Researcher: The target is a DUF3297 family protein from Methylophaga sp.: MNDTTSLPVLPDRLSIDPKSPHHIAEIFEHNIGIRVNGKERNDVDEYCISEGWVKIASLKAVDRRGQPLMMKIKGTIEAYYL

The starting antibody Fv is: VH: DVQLQESGPSLVKPSQTLSLTCSVTGDSISSDAWSWIRKFPGNRLEYMGYVSSSGSTFYNPSLKSRISITRDTSKNQYYLDLNSVTTEDTATYYCANEDLEYWGQGTLVTVSA VL: DIVLTQSPATLSVTPGNSVSLSCRASQSILIKLHWYQQKSHESPRLLIKYIALSVSGIPSRFSGSGSGTDFTLSINSVETEDFGMYFCQQSIRLPYTFGGGTKLEIK

The predicted pose of the binder on its target:
């Protein structure tokens, strides 16, 4: 197993959106897994560990720019490299 | 109302650096993320990378360390540098925003001796 | 990388008829599938985003459907201006990837 110091540290809050202040492009050179209450999710667009939530995109509604609305799901959040 | 335009040389020799400029009007480049895409002969599209709104970059691993994307917010421009080109880099190069909703017109770059 | 496979490679149609273009992903891309049109000597033009969401200025005869790994672009009553290349694109995982395209041509 490679030394974990060669991977960027996963932050408390991270977004896949390159327009977000919480986006770190270097991290997305790697595959990331998310668990919410111990259960894996593959649909997470943003997480915050300290506040205990993830955001997922929903097609049920759109914002004023025509993008899917983000839904917040609360729980115990774990982020890890795959 | 956002418009993008590519500019740069149409002919580059093998082993040289391909350098392109994207000029953006109708929005500040610091408010979005900006991409480069290329289309090869035969209609294959390749996403090359982006520069984020914070200035960080993502590069397609297929381009390894040959690619650099930078920006100049005072000129409202961002740039592509592709080092050590070969004839396989002959393509039409497009700039676009990260969502790939707004595209430039494209510029054909031929790599030939 | 996520591979998007488009079929058929070429689709010949008489104007006025309807067609469906297929895009299949090598793994689930959830809702993050987008469709583009590219006519000769033009830039790609976004037609449909997030499987089925409309784009301003795009004729209503274009619609999208599908889920997960299987997606369809439908063109109801094809017009002569619709001939050209059609690409699907995924935005779930970097690098973003495009399908190989479907050429829509006059029969």

Modeller: Every structure and binding outcome here is computed rather than measured.

Researcher: Numbering each chain sequentially, with H: and L: for the antibody's heavy and light chains and no prefix for the target, what do H:S31M, H:S53N, L:L30I and L:Y50R do together?

Modeller: This mutant is far less likely to bind, by the model. At the start, H:S53 hydrogen-bonds to the backbone of P18 and K19, H:S31 grazes K19, L:L30 rests against N42 and D43, and L:Y50 against P68. The mutant cannot be placed reliably on the target, so no single replacement can be blamed.

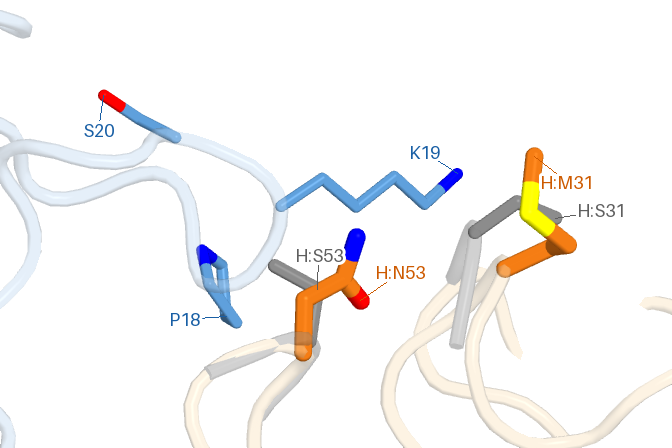
H:S53N and H:S31M near P18, K19 and S20, with old side chains gray, new ones orange and target residues blue. The close-ups each come from a single predicted structure, whose polar contacts are dashed; the description keeps to bonds found in a majority of the models.

Researcher: What about L:K32N alone?

Modeller: It is predicted to be severely damaging. The lysine in CDR-L1 forms a salt bridge with D45, and with asparagine no dependable binding arrangement emerges. The shorter, neutral side chain probably cannot engage that carboxylate.

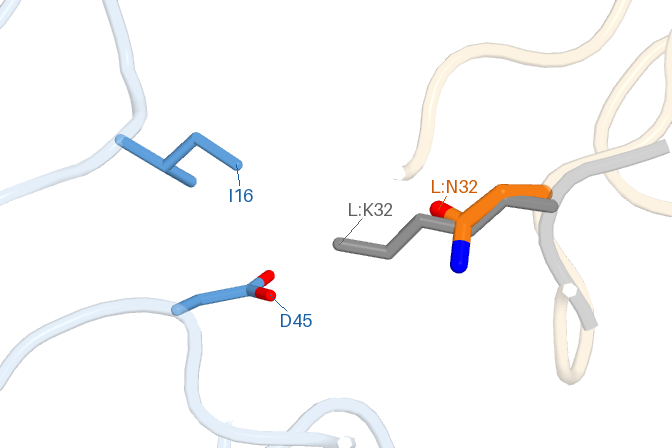
L:K32N with target residues I16 and D45.

Researcher: And L:L53M, in CDR-L2?

Modeller: The modelled interaction gets weaker. Both side chains lie against L59, V62 and P68, so the contacts do not explain the loss. Branched leucine may suit this hydrophobic patch better than flexible methionine.

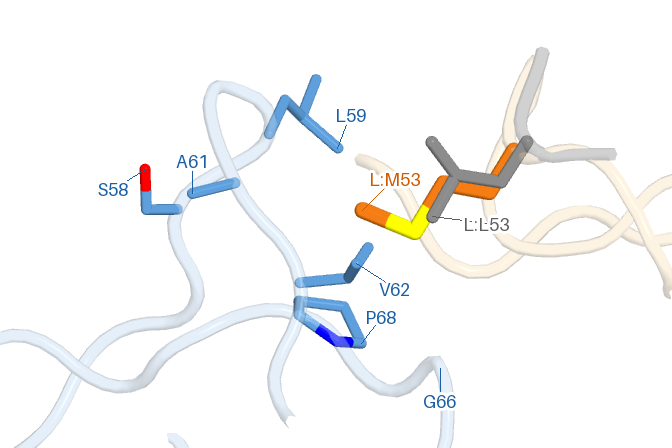
L:L53M beside L59, V62 and P68.

Researcher: How does L:I92K fare?

Modeller: It is predicted to be advantageous, giving the best design so far. Isoleucine at this CDR-L3 position has no lasting contact, whereas lysine hydrogen-bonds to the backbone of N42. A long hydrogen-bond donor seems to put an idle position to use. Framework residue L:K49 also gains a hydrogen bond to Q67.

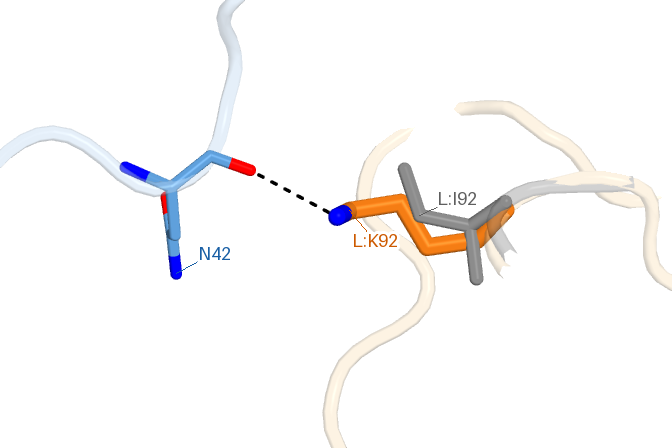
L:I92K next to target residue N42.

Researcher: On that design, what follows from H:S31W, H:S52E, H:S56R and L:K92S?

Modeller: The modelled interaction gets much weaker, so all four are dropped. Serine replaces the lysine that reaches N42, while three small serines near K19, P18, H23 and A25 become bulky. Crowding is plausible, but there is no trustworthy complex to confirm it.

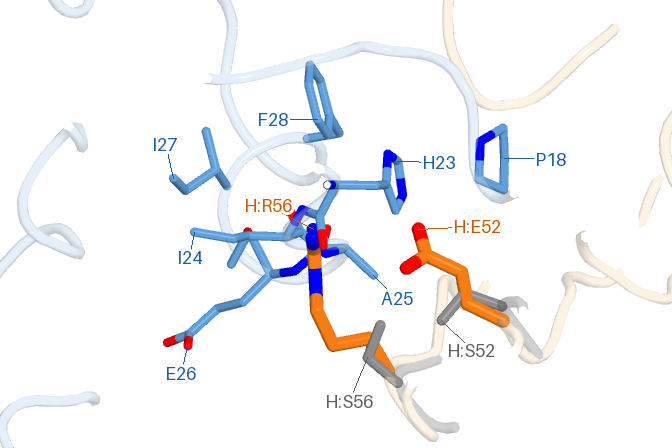
H:S52E and H:S56R overlaid on the earlier design's pose, near P18, H23 and A25.

Researcher: What about H:S53V, H:S56T, H:F58A and L:L94F?

Modeller: By the model, this mutant is more likely to bind, and it becomes the best design so far. In CDR-H2, H:V53 keeps the backbone bond to P18 and leans on K19. H:T56 sits against A25 and hydrogen-bonds to its backbone, where serine only brushes it. Shrinking H:F58 shifts its contact from E29 to A25, while L:F94 takes up E29, unlike the leucine, which only grazes F28. H:T57 gains a backbone bond with E26, and H:D32 a salt bridge with K19. The loop appears to fit the target helix more closely, though the credit belongs to the set.

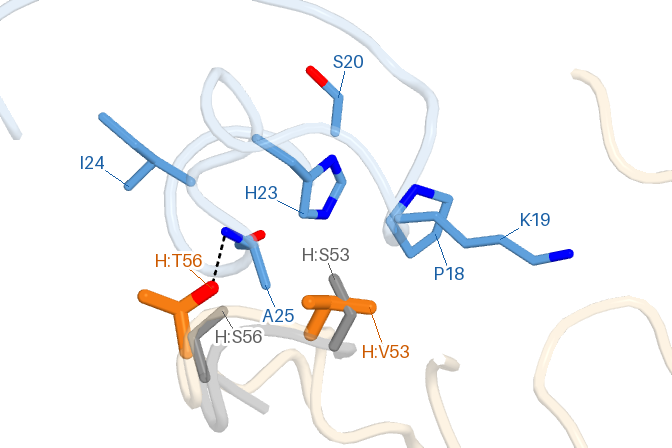
H:S53V and H:S56T with P18, K19, H23 and A25.

Researcher: What happens with L:F94G next?

Modeller: The replacement is predicted to be damaging, so phenylalanine stays. Glycine loses the contact with E29 and hardly reaches F28. Although H:A58 picks up E29 and H:D99 pairs with K19, the H:T57 bond to E26 disappears. The ring may therefore help seat the helix against the heavy chain.

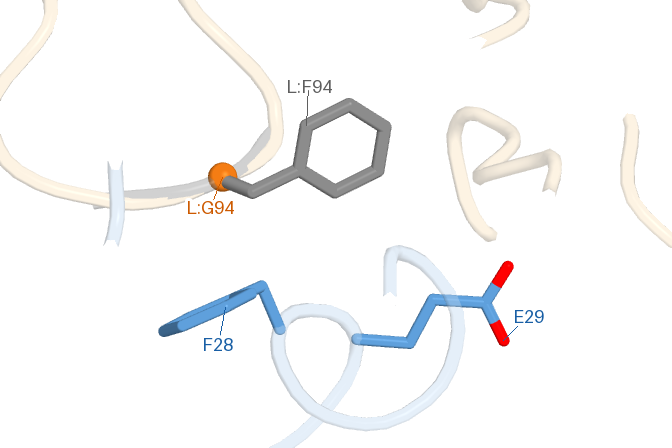
L:F94G beside F28 and E29.

Researcher: And H:Y50L, H:S54I, H:Y59R and L:Y50K?

Modeller: Together they weaken the modelled interaction and are not kept. H:Y50 touches P18, H23 and A25 and hydrogen-bonds to H23, while leucine retains only P18. The H:D32 salt bridge goes too. There are gains: H:I54 meets P21, H:R59 forms a salt bridge with E29, and L:K50 bonds to Q67. Losing the heavy-chain tyrosine may outweigh them, but its effect is not isolated.

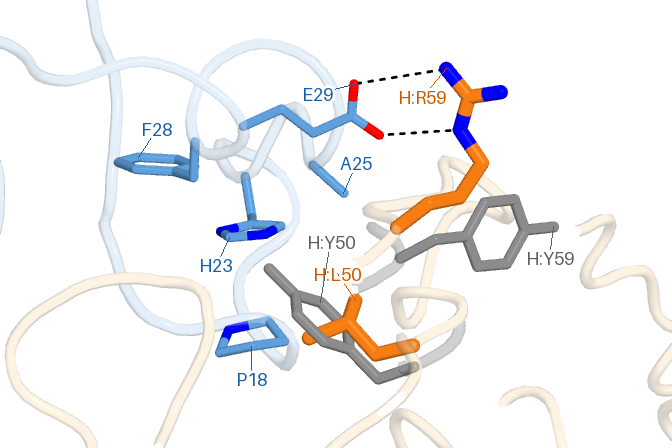
H:Y50L and H:Y59R with P18, H23, A25 and E29.

Researcher: How about H:A58L, L:K49R, L:L53K and L:R93L?

Modeller: The model makes this mutant less likely to bind than the best design so far. H:L58 adds F28 and E29 to its contacts, but L:R49 loses the lysine's hydrogen bond to the R65 backbone, and L:K53 keeps V62 while losing P68. A charge may be unwelcome on that nonpolar patch. L:R93 and its replacement both merely skim N31.

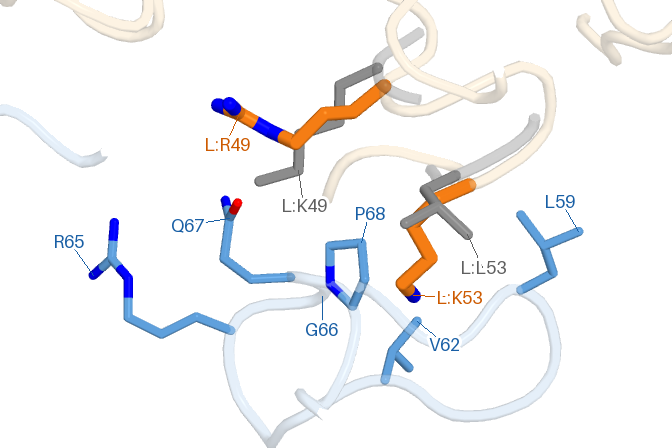
L:L53K and L:K49R near V62, R65, Q67 and P68.

Researcher: Suppose H:A58L comes with H:S52A, H:V53A and H:T56S.

Modeller: That is predicted to be tolerated, without a gain, so the design stays as it is. Both alanines preserve the contacts with P18, including the backbone bond, which needs no particular side chain. H:S56 loses its hold on A25 and H:T57 its bond to E26. The wider reach of H:L58, across A25, F28 and E29, may compensate.

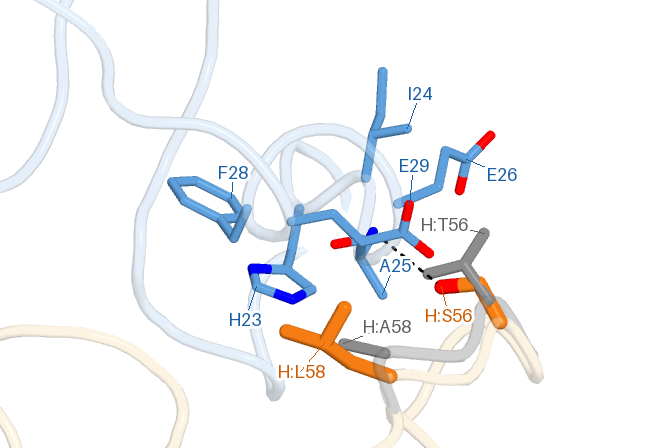
H:T56S and H:A58L alongside A25, E26, F28 and E29.

Researcher: What does H:S54K do alone?

Modeller: The modelled interaction is essentially unchanged, and the lysine is not carried forward. Serine only grazes H23, whereas lysine lies against P21 and bonds to its backbone. Immobilizing such a flexible side chain may cost as much as those contacts return.

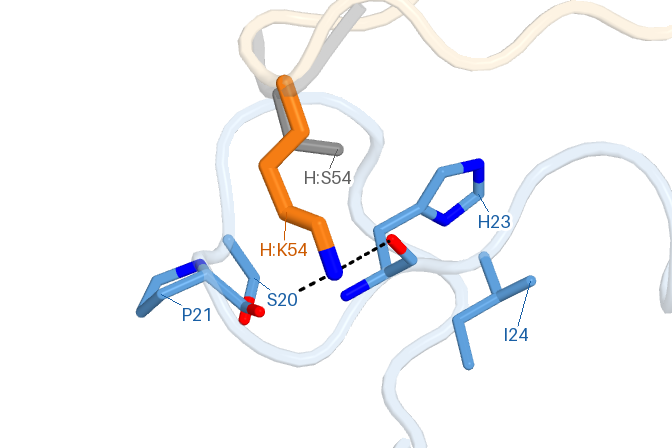
H:S54K near P21 and H23.

Researcher: And H:T56S, H:E98I, L:I31F and L:K32Y?

Modeller: This mutant is about as likely to bind, by the model, and is not adopted. In CDR-H3, H:I98 touches K19 as well as P18, and L:F31 adds A57 and S58 to L59 and P68. H:S56 keeps its bond to A25 this time. L:Y32 trades the D45 salt bridge for a hydrogen bond, so a neutral partner for D45 seems acceptable in this company.

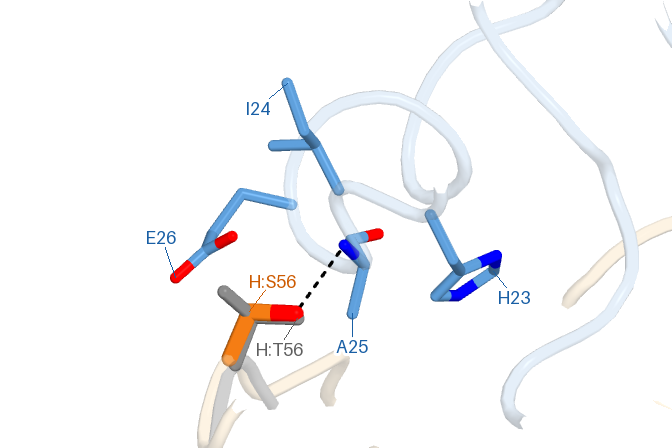
H:T56S with H23, I24, A25 and E26.

Researcher: What if H:E98I and L:I31F are paired with H:S52A and H:S54T?

Modeller: The modelled interaction gets stronger, making this the best design so far. H:A52 touches H23 in addition to P18. H:T54 turns a glancing contact into a hydrogen bond to the H23 backbone and rests on P21. H:I98 covers P18 and K19, L:F31 adds A57, and the K19 salt bridge passes from H:D32 to H:D99. Extra nonpolar surface plausibly suits the two prolines and the patch around L59, but no replacement is isolated.

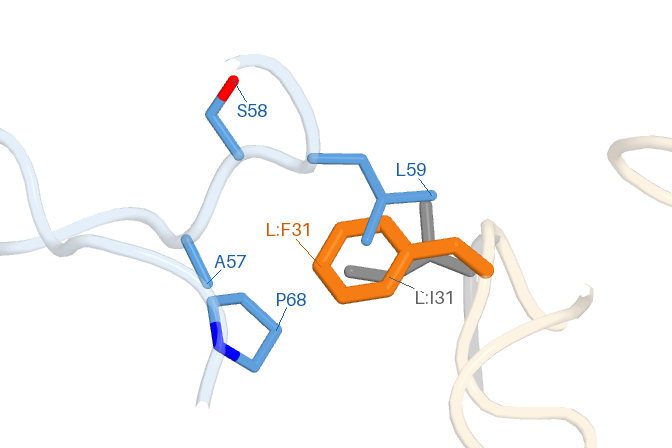
L:I31F with A57, S58, L59 and P68.

Researcher: From there, what about H:D32E, H:Y50F, H:Y59G and L:K32I?

Modeller: The combination is predicted to be damaging and is set aside. H:F50 keeps the ring contacts but lacks the hydroxyl that bonds to H23, and L:I32 leaves D45 without its salt bridge. H:G59 retains the backbone bond to E29 and H:E32 reaches K19, but H:T57 loses E26. The missing polar links are the likely cause.

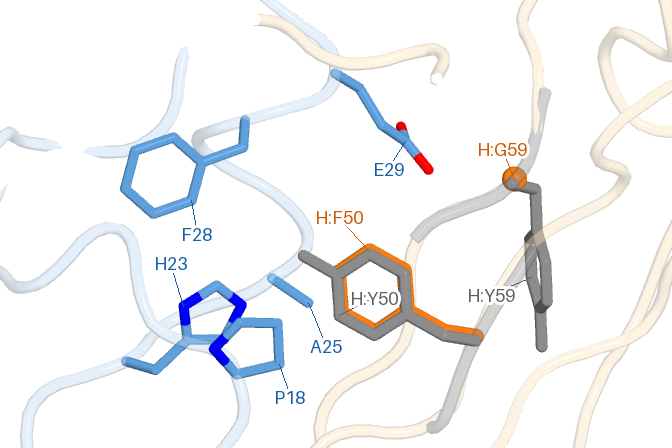
H:Y50F and H:Y59G near P18, H23, A25 and E29.

Researcher: And H:V53L?

Modeller: It is predicted to be tolerated, with no advantage, so valine remains. Leucine makes the same backbone bond with P18 and the same contact with K19. As with alanine earlier, the backbone seems to matter more than side-chain size.

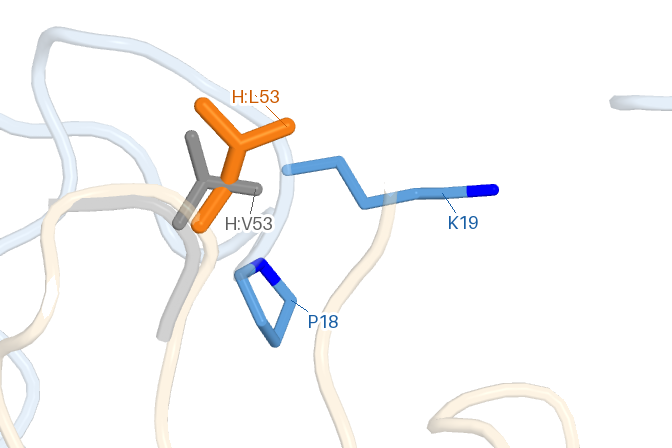
H:V53L beside P18 and K19.

Researcher: How do H:A52S, H:T56F, H:A58P and L:L30M fare?

Modeller: Binding becomes far less likely, by the model. H:S52 loses H23, and H:F56 still touches A25 but gives up the hydrogen bond and the contacts with I24 and E26. The backbone bonds from H:T57 to E26 and H:Y59 to E29 both vanish, although H:P58 and L:M30 keep their predecessors' partners. A bulky ring and a proline may distort the stretch that runs along the helix.

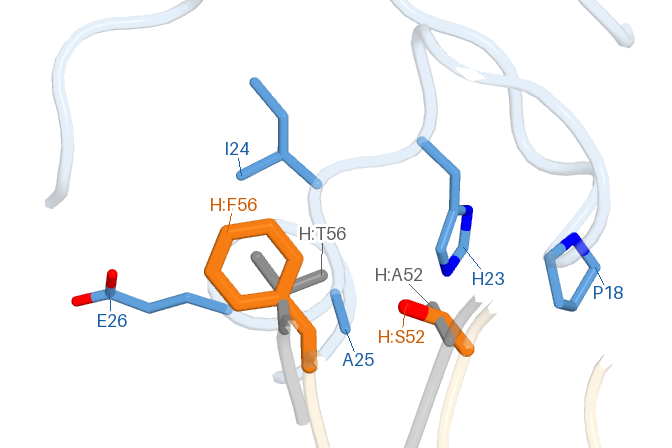
H:T56F and H:A52S with P18, H23, I24, A25 and E26.

Researcher: What about H:V53D, H:T57R, H:I98R and L:F94E?

Modeller: They are predicted to be severely damaging. Charges replace three hydrophobic residues that lie against P18, K19, F28 and E29, and the threonine bonded to E26. Glutamate might repel E29, and H:R98 might repel K19, but without a credible bound structure that is conjecture.

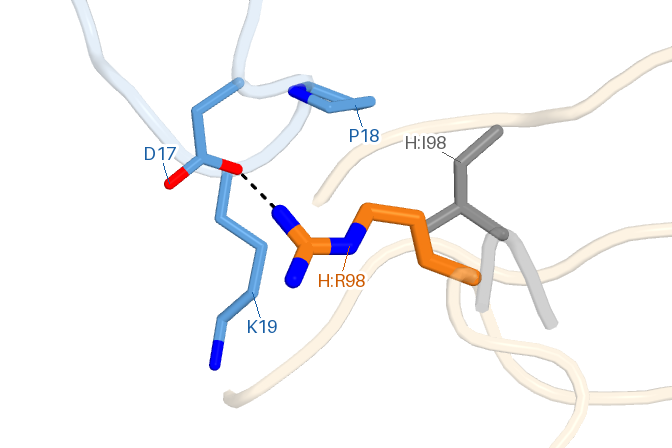
H:I98R near D17, P18 and K19.

Researcher: Which design is best overall?

Modeller: The one carrying H:S52A, H:S53V, H:S54T, H:S56T, H:F58A, H:E98I, L:I31F, L:I92K and L:L94F. By the model it is far more likely to bind than the start, and its interface is confidently predicted. Its sequence is: VH: DVQLQESGPSLVKPSQTLSLTCSVTGDSISSDAWSWIRKFPGNRLEYMGYVAVTGTTAYNPSLKSRISITRDTSKNQYYLDLNSVTTEDTATYYCANIDLEYWGQGTLVTVSA VL: DIVLTQSPATLSVTPGNSVSLSCRASQSILFKLHWYQQKSHESPRLLIKYIALSVSGIPSRFSGSGSGTDFTLSINSVETEDFGMYFCQQSKRFPYTFGGGTKLEIK

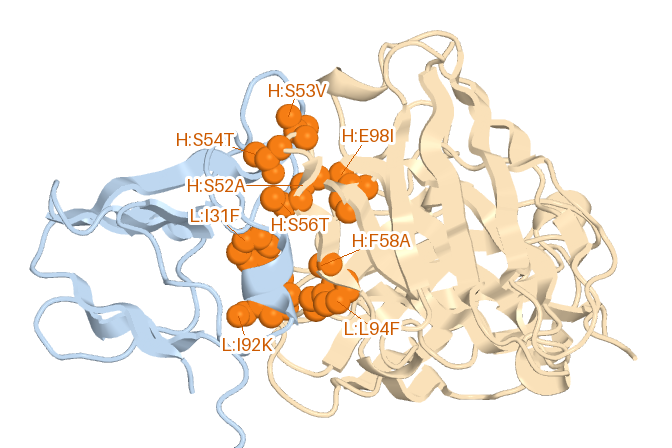
The final complex, with the target pale blue, the binder pale orange and side chains that differ from the start as orange spheres.

Researcher: What does this target want from a binder?

Modeller: Along the target's P18 to E29 stretch, the predictions favor a CDR-H2 that makes backbone hydrogen bonds through compact residues: H:V53, H:T54, H:T56 and H:T57, with small H:A52 and H:A58 alongside. Around it they favor H:Y50 with its hydroxyl on H23, nonpolar H:I98 on P18, acidic H:D99 by K19, and the ring of L:F94 on F28 and E29. Elsewhere, they favor hydrophobic L:F31 and L:L53 against L59, V62 and P68, a long donor such as L:K92 for N42, and a partner able to reach D45, such as L:K32. Many of these preferences rest on grouped replacements.

The predictions argue against leaving D45 unpartnered, stripping the ring from L:F94, combining bulk and proline beside the helix, and putting charges on hydrophobic contacts. Added contacts alone do not ensure a stronger modelled interaction.